# Antibody Fv design against a Streptomyces DUF4279 protein

This site on a DUF4279 domain-containing protein from Streptomyces posed a mixed chemical problem. Its strands set acidic side chains beside hydrophobic and aromatic ones, while a neighbouring loop combined aliphatic and basic residues. A binder had to cover the nonpolar patches without leaving buried polar groups unpaired. All structures and binding outcomes here were computed, not measured.

Target: MIEIAQITSLLGIDPDRTVAVGQVPSGSVLRKPASRNTWQIIESGDDSADVDEMLRRICGRLGPVREEIRSLRNAGCEVMVSVIQYLAAADRTGPGFSMDSATLEFISFVGAELDVDQYVIE

Starting design: VH: EVQLQESGPGLVKPSETLSLTCTVSGFKVKFRTLSWVRQPPGKGLEWLGVMNSDGDTVYNSVFKSRLTISKDNSKNQVSLKLSSVTAADTAVYYCARLAPLLNFFAYWGQGTLVTVSS VL: DIVLTQSPDSLAVSLGERATINCRASESLELDDIIYLHWFQQKPGQPPKLLIYRGSKRLSGIPDRFSGSGSRTDFTLTISSLQAEDVAVYYCHQIYSGPQTFGGGTKVEIK

A model of the two together, with the target as the first chain:
């Protein structure tokens, strides 16, 4: 198991969120200590910023260390990009976002999975 | 399209183990929190347990000693095992998916009836 | 585990009239101004359908006649003008604690 401090040291980047094994994650439905270490970079759009801009920001932050991320993936870490959208019902034109080629190349290079989860709410 | 489908035997004998599988499409169980809920005929909903993306579980305290939730990420499945069943375990069994951050169950399977009878 | 007590167990309401369903929790369901109480509708032979999340927020596609209110331990689901298609059993559901629970259900019928 790779420690959170080892990831931070290898990447030279402070994470936005971590969960250590044994810690109860904030906002957790289970209210139970985590069984895995988690290291995250987070961009959020509680303003008018769109998803492709947030993806570009993540790639700007992590692009310089893509080789190091790939080595973590090869050492057994799971790497993923997660997009979570909650859309107002007034925005009825179906949600969409784009990714430029640099973002796609980064995701592929580091061996990340892309997961998109979208909901329409009032 | 997000879909959840419960499957398993329709009939289980008393004292045996009830085994059900929730097979999903349109998402990966690897990234989601899923729950099992049951409903005895003519009665209310009973929450059984939940598993998060990391495989951590919490169970209903009444069923905890008999209940196991597990998953197989490669098959995109979450499974339920309930041991030492009795007629009281006859119910429609549902799986459901949690919406992250807002924490509600918006997606449910159609349910599968399991009858415990000799 | 947190007990949710629904009242009444059944309710008969004339078409176009108001239906009121109550749910009381054994502990507060509120943390950091977030309410962890949801409302489901269930028709015979169907899985539960989410109507209201976080006590008062309507899911997309749910008619305006459905509303939720309340805080802490006392919650209400209101159907302002009952329609024939609203005949169902309604459940409150808490996800505040690790072990989740449902209320006992309230059957709504046309008088």
């Amino acid at each position: 198991m790779i420690e959170i401090a080892q990831i931070t040291s290898l990447l030279g980047i402070d994470p936005d969120r971590t969960v250590a094994v044994g810690q109860v994650p904030s906002g957790s439905v289970l209210r139970k200590p985590a069984s895995r270490n988690t290291w995250q970079i987070i961009e959020s759009g509680d303003d008018s910023a769109d998803v492709d801009e947030m993806l570009r920001r993540i790639c700007g932050r992590l692009g310089p260390v893509r080789e190091e991320i790939r080595s973590l993936r090869n050492a057994g870490c799971e790497v993923m990009v997660s997009v979570i959208q909650y859309l107002a019902a007034a925005d009825r034109t179906g949600p969409g976002f784009s990714m430029d080629s640099a973002t796609l190349e980064f995701i592929s290079f580091v061996g990340a999975e892309l997961d998109v989860d979208q909901y329409v709410i009032e | 399209e997000v879909q959840l489908q419960e499957s398993g035997p329709g009939l289980v004998k008393p004292s045996e183990t009830l085994s059900l599988t929730c097979t999903v499409s349109g998402f990966k169980v690897k990234f989601r929190t899923l729950s099992w809920v049951r409903q005895p005929p003519g009665k209310g909903l009973e929450w059984l347990g939940v598993m998060n993306s990391d495989g951590d579980t919490v169970y209903n305290s009444v069923f905890k000693s008999r209940l196991t939730i597990s998953k197989d990420n490669s098959k995109n499945q979450v499974s339920l095992k309930l041991s030492s069943v009795t007629a009281a375990d006859t119910a429609v069994y549902y799986c459901a998916r949690l919406a992250p951050l807002l924490n509600f169950f918006a997606y449910w399977g159609q349910g599968t009836l399991v009858t415990v009878s000799s | 585990d947190i007990v949710l007590t629904q009242s009444p167990d059944s309710l008969a309401v004339s078409l176009g009239e108001r239906a009121t369903i109550n749910c009381r929790a054994s502990e507060s369901l509120e943390l950091d101004d977030i309410i962890y109480l949801h409302w489901f509708q269930q028709k015979p032979g169907q899985p539960p359908k989410l109507l209201i999340y976080r006590g008062s927020k309507r899911l997309s596609g749910i008619p305006d006649r459905f509303s939720g209110s309340g805080s802490r331990t006392d919650f209400t689901l209101t159907i302002s003008s009952l329609q024939a298609e609203d005949v169902a059993v309604y459940y409150c559901h808490q996800i505040y604690s690790g072990p989740q629970t449902f209320g006992g259900g309230t059957k709504v019928e046309i008088k």

Binder residues are marked HC (heavy chain) or LC (light chain), and unmarked residues are the target's. Numbering is sequential along each chain. Each variant was made from and compared with the reference, the best design so far, initially the starting design.

1. The mutations were HC Ala99 to Arg, LC Ser60 to Lys and LC Tyr96 to Phe. The alanine had rested on Tyr119, the serine on Val120 and Ile121, and the tyrosine's backbone had hydrogen-bonded to Arg31. For this variant, binding was expected to be far weaker than the reference's. LC Lys60 shifted to Ile121 and Glu122, and the other two kept their partners. However, HC Pro100 lost Ile84 and Tyr86, suggesting that the bulky arginine displaced CDR-H3.

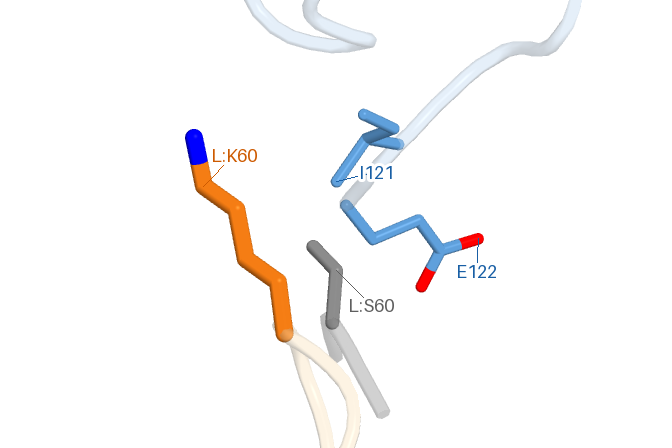
LC Ser60 to Lys near Ile121 and Glu122, with the old binder overlaid on the new pose (old side chain gray, new orange, target residues blue). Only one of the repeated predictions is pictured each time, with dashes for its possible hydrogen bonds; the text goes by what most predictions agree on, which may be fewer bonds.

2. HC Lys30 to Leu replaced a salt-bridge partner of Glu78 and Glu113, and LC Ser60 to Val altered the residue against Val120 and Ile121. Predicted affinity following these mutations turned out about unchanged. The leucine met Met80, the valine kept both neighbours, and HC Phe104 gained Tyr119. Nonpolar contact may have offset the lost charge pairs.

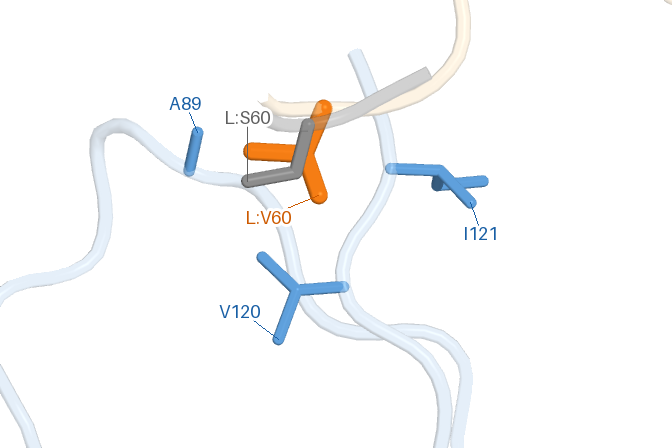
LC Ser60 to Val near Ala89, Val120 and Ile121.

3. This variant combined HC Asp54 to Tyr, HC Leu101 to Ile and HC Tyr107 to Leu. The aspartate had paired with Arg36, the leucine had touched Ile84 and Tyr86, and the tyrosine Tyr119. With these mutations, the binder was predicted to bind much as before. HC Tyr54 lay against Arg36 and Thr38, HC Ile101 kept only Ile84, and HC Leu107 had no lasting contact. The lost interactions seemed dispensable or compensated.

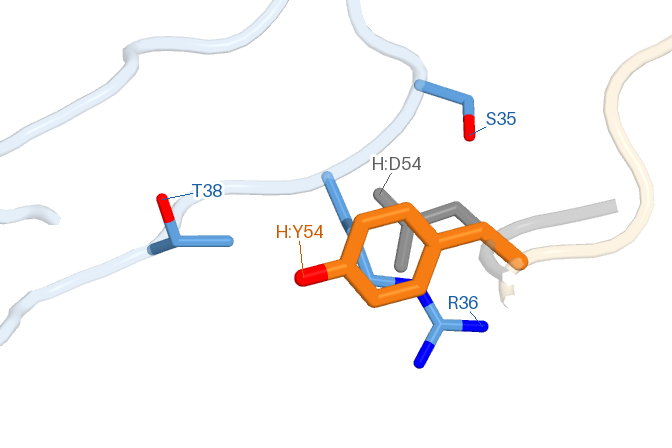
HC Asp54 to Tyr near Ser35, Arg36 and Thr38.

4. HC Val50 to Phe, HC Leu98 to Ile and HC Leu101 to Gly changed residues lying on Leu30, Val29 and the Ile84/Tyr86 pair, respectively. The prediction flagged this variant as probably far looser than the reference. No reliable binding arrangement emerged, so contacts could not explain it. Crowding by phenylalanine or added flexibility from glycine were both plausible.

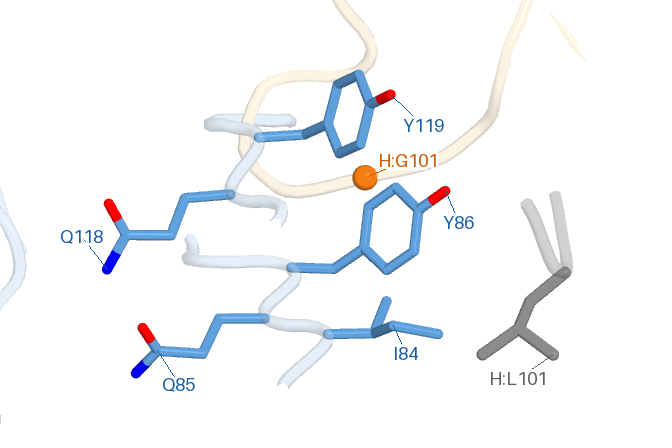
HC Leu101 to Gly near Ile84, Tyr86 and Tyr119, with the variant overlaid on the earlier pose.

5. HC Leu101 to Asp and HC Tyr107 to Phe came with LC Arg58 to Trp. The leucine had contacted Ile84 and Tyr86, the tyrosine Tyr119, and the arginine had only grazed Glu122. Adding these mutations was expected to make little difference to binding. The aspartate made only marginal contact, while the phenylalanine kept Tyr119. The tryptophan lay against Glu122 with a backbone-to-backbone hydrogen bond, perhaps balancing the loss.

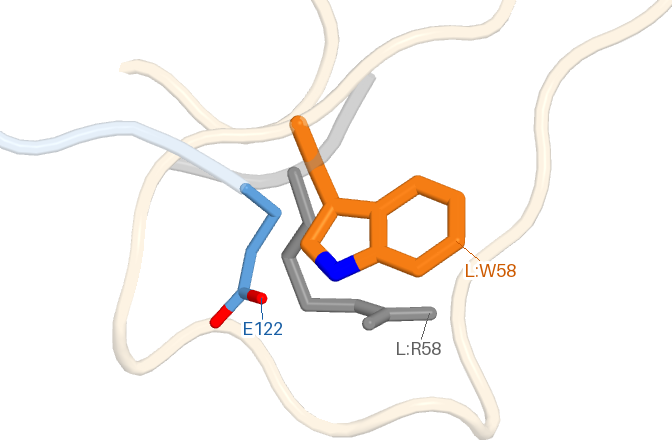
LC Arg58 to Trp beside Glu122.

6. HC Asp56 to Tyr changed a hydrogen-bond partner of Ser35, and HC Ala99 to Met enlarged the residue on Tyr119. For this variant, we expected weaker binding than the reference's. The tyrosine preserved the Ser35 bonds and the methionine added Tyr86, but HC Arg97 lost its hydrogen bond to Tyr119 and HC Lys28 its salt bridge to Glu113. The extra bulk may have disturbed the wider fit.

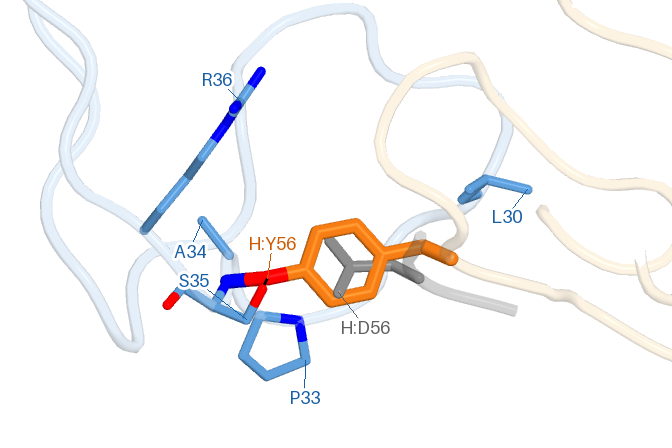
HC Asp56 to Tyr near Ala34, Ser35 and Arg36.

7. The mutations were HC Asp56 to Glu, HC Leu102 to Lys and HC Phe104 to His. The aspartate had bonded to Ser35, the leucine had covered Tyr86, and the phenylalanine had brushed Tyr86, Tyr119 and Ile121. Computed affinity turned out far lower. The complex could not be modelled with confidence, leaving the cause open, although more polar residues may have suited the aromatic patch poorly.

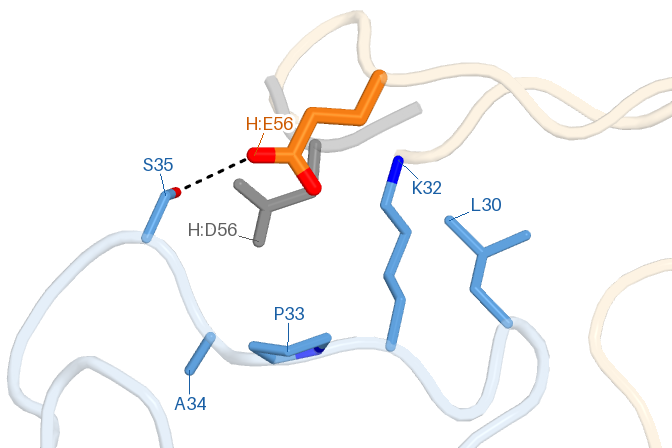
HC Asp56 to Glu near Leu30, Lys32 and Ser35.

8. HC Ala99 to Asn, HC Pro100 to Ile and LC Tyr53 to Arg came together. The alanine had touched Tyr119, and the framework tyrosine had skimmed Ile121. The proline had contacted Ile84, Asp117 and Tyr119, its backbone bonding to Tyr86. With these mutations, the binder was predicted to bind far less avidly. The asparagine moved to Val29, neither other replacement held a stable contact, and HC Leu98 and HC Leu102 lost their partners. CDR-H3 had apparently rearranged, possibly for want of proline's rigidity.

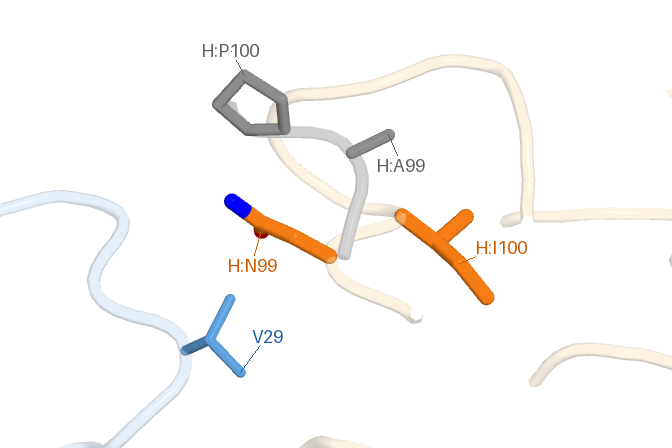
HC Pro100 to Ile and HC Ala99 to Asn with Val29, the old binder overlaid on the new pose.

9. HC Val58 to Leu lengthened a side chain against Leu30 and Lys32, while LC Tyr96 to Lys changed a residue whose backbone bonded to Arg31. Modelling flagged the pair as probably tighter than the reference, and this variant became the new reference. Both positions kept the same partners, so the contacts did not explain the gain. Leucine may simply have filled the space better.

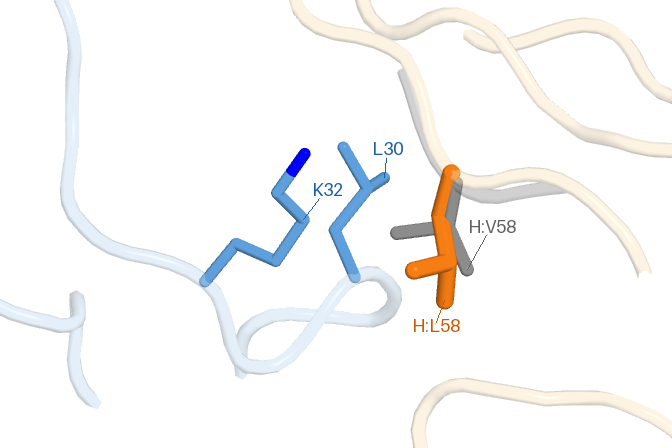
HC Val58 to Leu near Leu30 and Lys32.

10. This variant combined HC Arg32 to Tyr, HC Asp54 to Asn and LC Tyr36 to Leu. The arginine had formed salt bridges with Asp115 and Asp117, the aspartate had paired with Arg36, and the tyrosine had grazed Arg31. Adding these mutations was predicted to tighten binding, and all were carried forward. HC Tyr32 lay across both target aspartates and hydrogen-bonded to Asp115, HC Asn54 stayed against Arg36, and LC Leu36 remained peripheral. New hydrogen bonds joined HC Asn103 and LC Ser60 to the backbones of Gly27 and Val120, respectively. Neutral polar groups may have cost less to bury than charges.

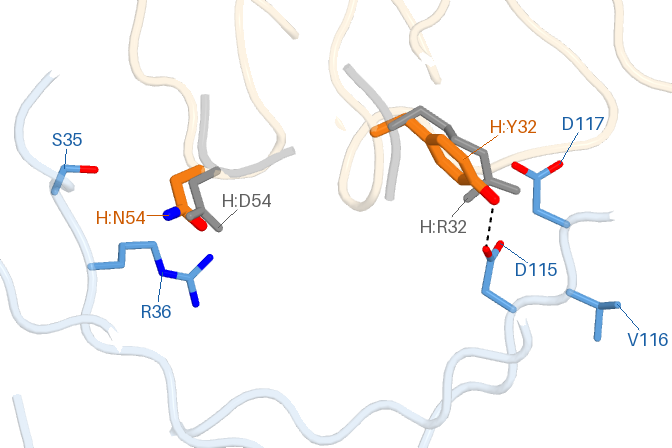
HC Arg32 to Tyr and HC Asp54 to Asn with Arg36, Asp115 and Asp117.

11. The mutations were HC Phe31 to Leu, HC Leu101 to Met and LC Ile95 to Phe. The phenylalanine had spanned Met80, Glu113 and Asp115, the leucine had touched Ile84, and the isoleucine Val29. For this variant, expected binding was far weaker than the reference's. HC Leu31 no longer reached Glu113, and the HC Lys28 salt bridge broke. The other replacements kept their partners, but HC Asn103 lost Gly27 and Val29. Either the missing ring or crowding near Val29 could have been responsible.

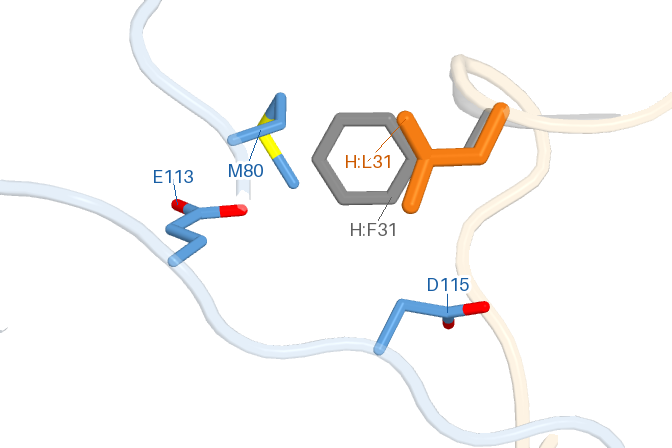
HC Phe31 to Leu near Met80, Glu113 and Asp115.

12. HC Asn52 to Asp, HC Thr57 to Lys and LC Tyr53 to Phe changed residues that had, respectively, touched Leu30, bonded through the backbone to Lys32 and rested on Ile121. Predicted affinity turned out higher, making this variant the reference. Those contacts persisted, while HC Lys30 gained packing against Met80, HC Asp56 against Ser35 and LC Leu59 against Tyr119. The benefit seemed indirect and could not be assigned to one mutation.

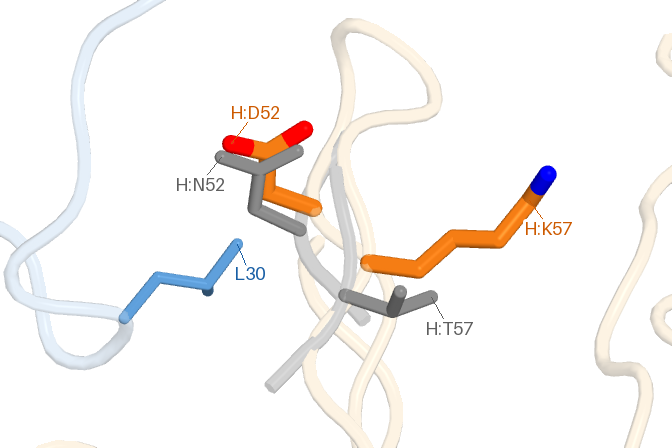
HC Thr57 to Lys and HC Asn52 to Asp with Leu30.

13. HC Phe31 to Thr came with HC Arg97 to Lys and LC Gly98 to Ser. The phenylalanine had covered Met80, Glu113 and Asp115, the arginine had bonded to Asp117 and Tyr119, and the glycine had skimmed Val29 through Arg31. With these mutations, the modelled binder held the target far less avidly. The lysine preserved both interactions, the serine had no persistent contact, and the threonine kept only Met80. Loss of the ring was a likely contributor.

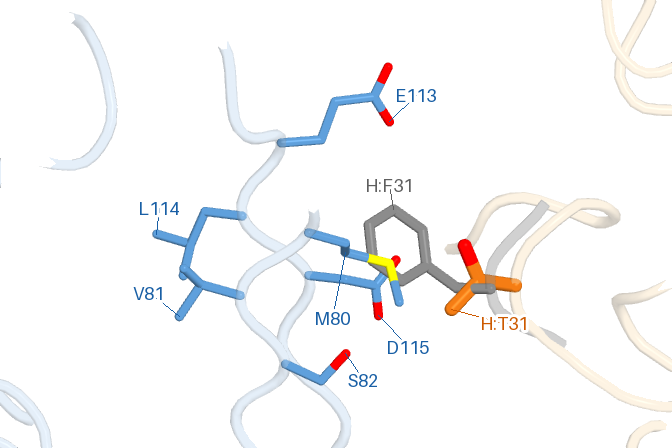
HC Phe31 to Thr near Met80, Glu113 and Asp115.

14. HC Tyr32 to Arg restored the original residue facing Asp115 and Asp117, and LC Ile95 to Thr changed one that touched Val29 and bonded through its backbone to Arg31. The prediction flagged this variant as probably far looser than the reference. The salt bridges returned, but the threonine scarcely reached either partner, and the recently gained Met80 and Tyr119 contacts disappeared. Charge pairing apparently did not make up for lost packing.

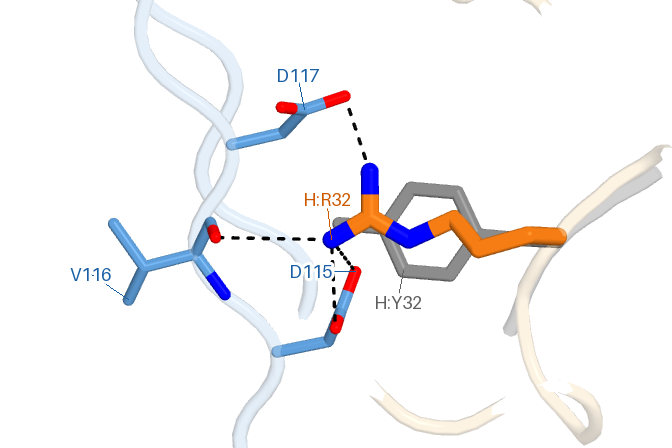
HC Tyr32 to Arg near Asp115, Val116 and Asp117.

The best design was variant 12, which accumulated the mutations of variants 9, 10 and 12. It had a confidently modelled interface and was predicted to bind far better than the starting design.

Final design: VH: EVQLQESGPGLVKPSETLSLTCTVSGFKVKFYTLSWVRQPPGKGLEWLGVMDSNGDKLYNSVFKSRLTISKDNSKNQVSLKLSSVTAADTAVYYCARLAPLLNFFAYWGQGTLVTVSS VL: DIVLTQSPDSLAVSLGERATINCRASESLELDDIILLHWFQQKPGQPPKLLIFRGSKRLSGIPDRFSGSGSRTDFTLTISSLQAEDVAVYYCHQIKSGPQTFGGGTKVEIK

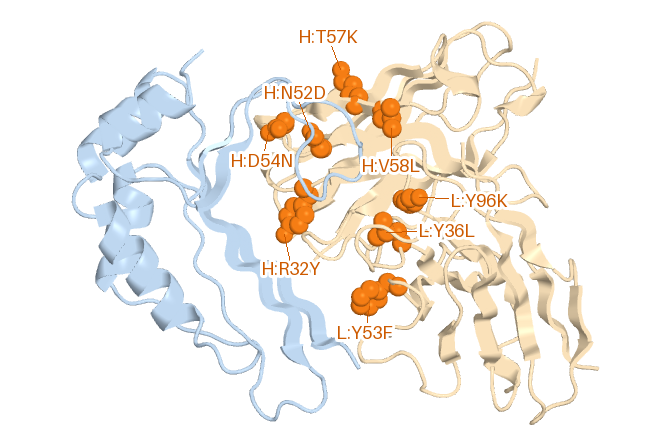
The whole final complex, with the target pale blue, the binder pale orange and side chains that differ from the start as orange spheres.

On the acidic strand, the predictions favored aromatic cover from HC Phe31 and HC Tyr32, flanked by positive charges: HC Lys28 and HC Lys30 at Glu113, and HC Arg97 at Asp117. Against Ile84, Tyr86 and Tyr119, they favored small HC Ala99, rigid HC Pro100 and nonpolar HC Leu102 and HC Phe104. Around Val29 and Leu30, the preferred designs had aliphatic residues at HC 50, 58 and 98 and LC 95. HC 57, LC 60 and LC 96 supplied backbone hydrogen bonds and accepted more than one side chain.

Because mutations always came in groups, individual preferences remained inferences. The predictions argued against enlarging HC Ala99, replacing HC Pro100, removing the HC Phe31 ring, or giving up hydrophobic packing to regain salt bridges.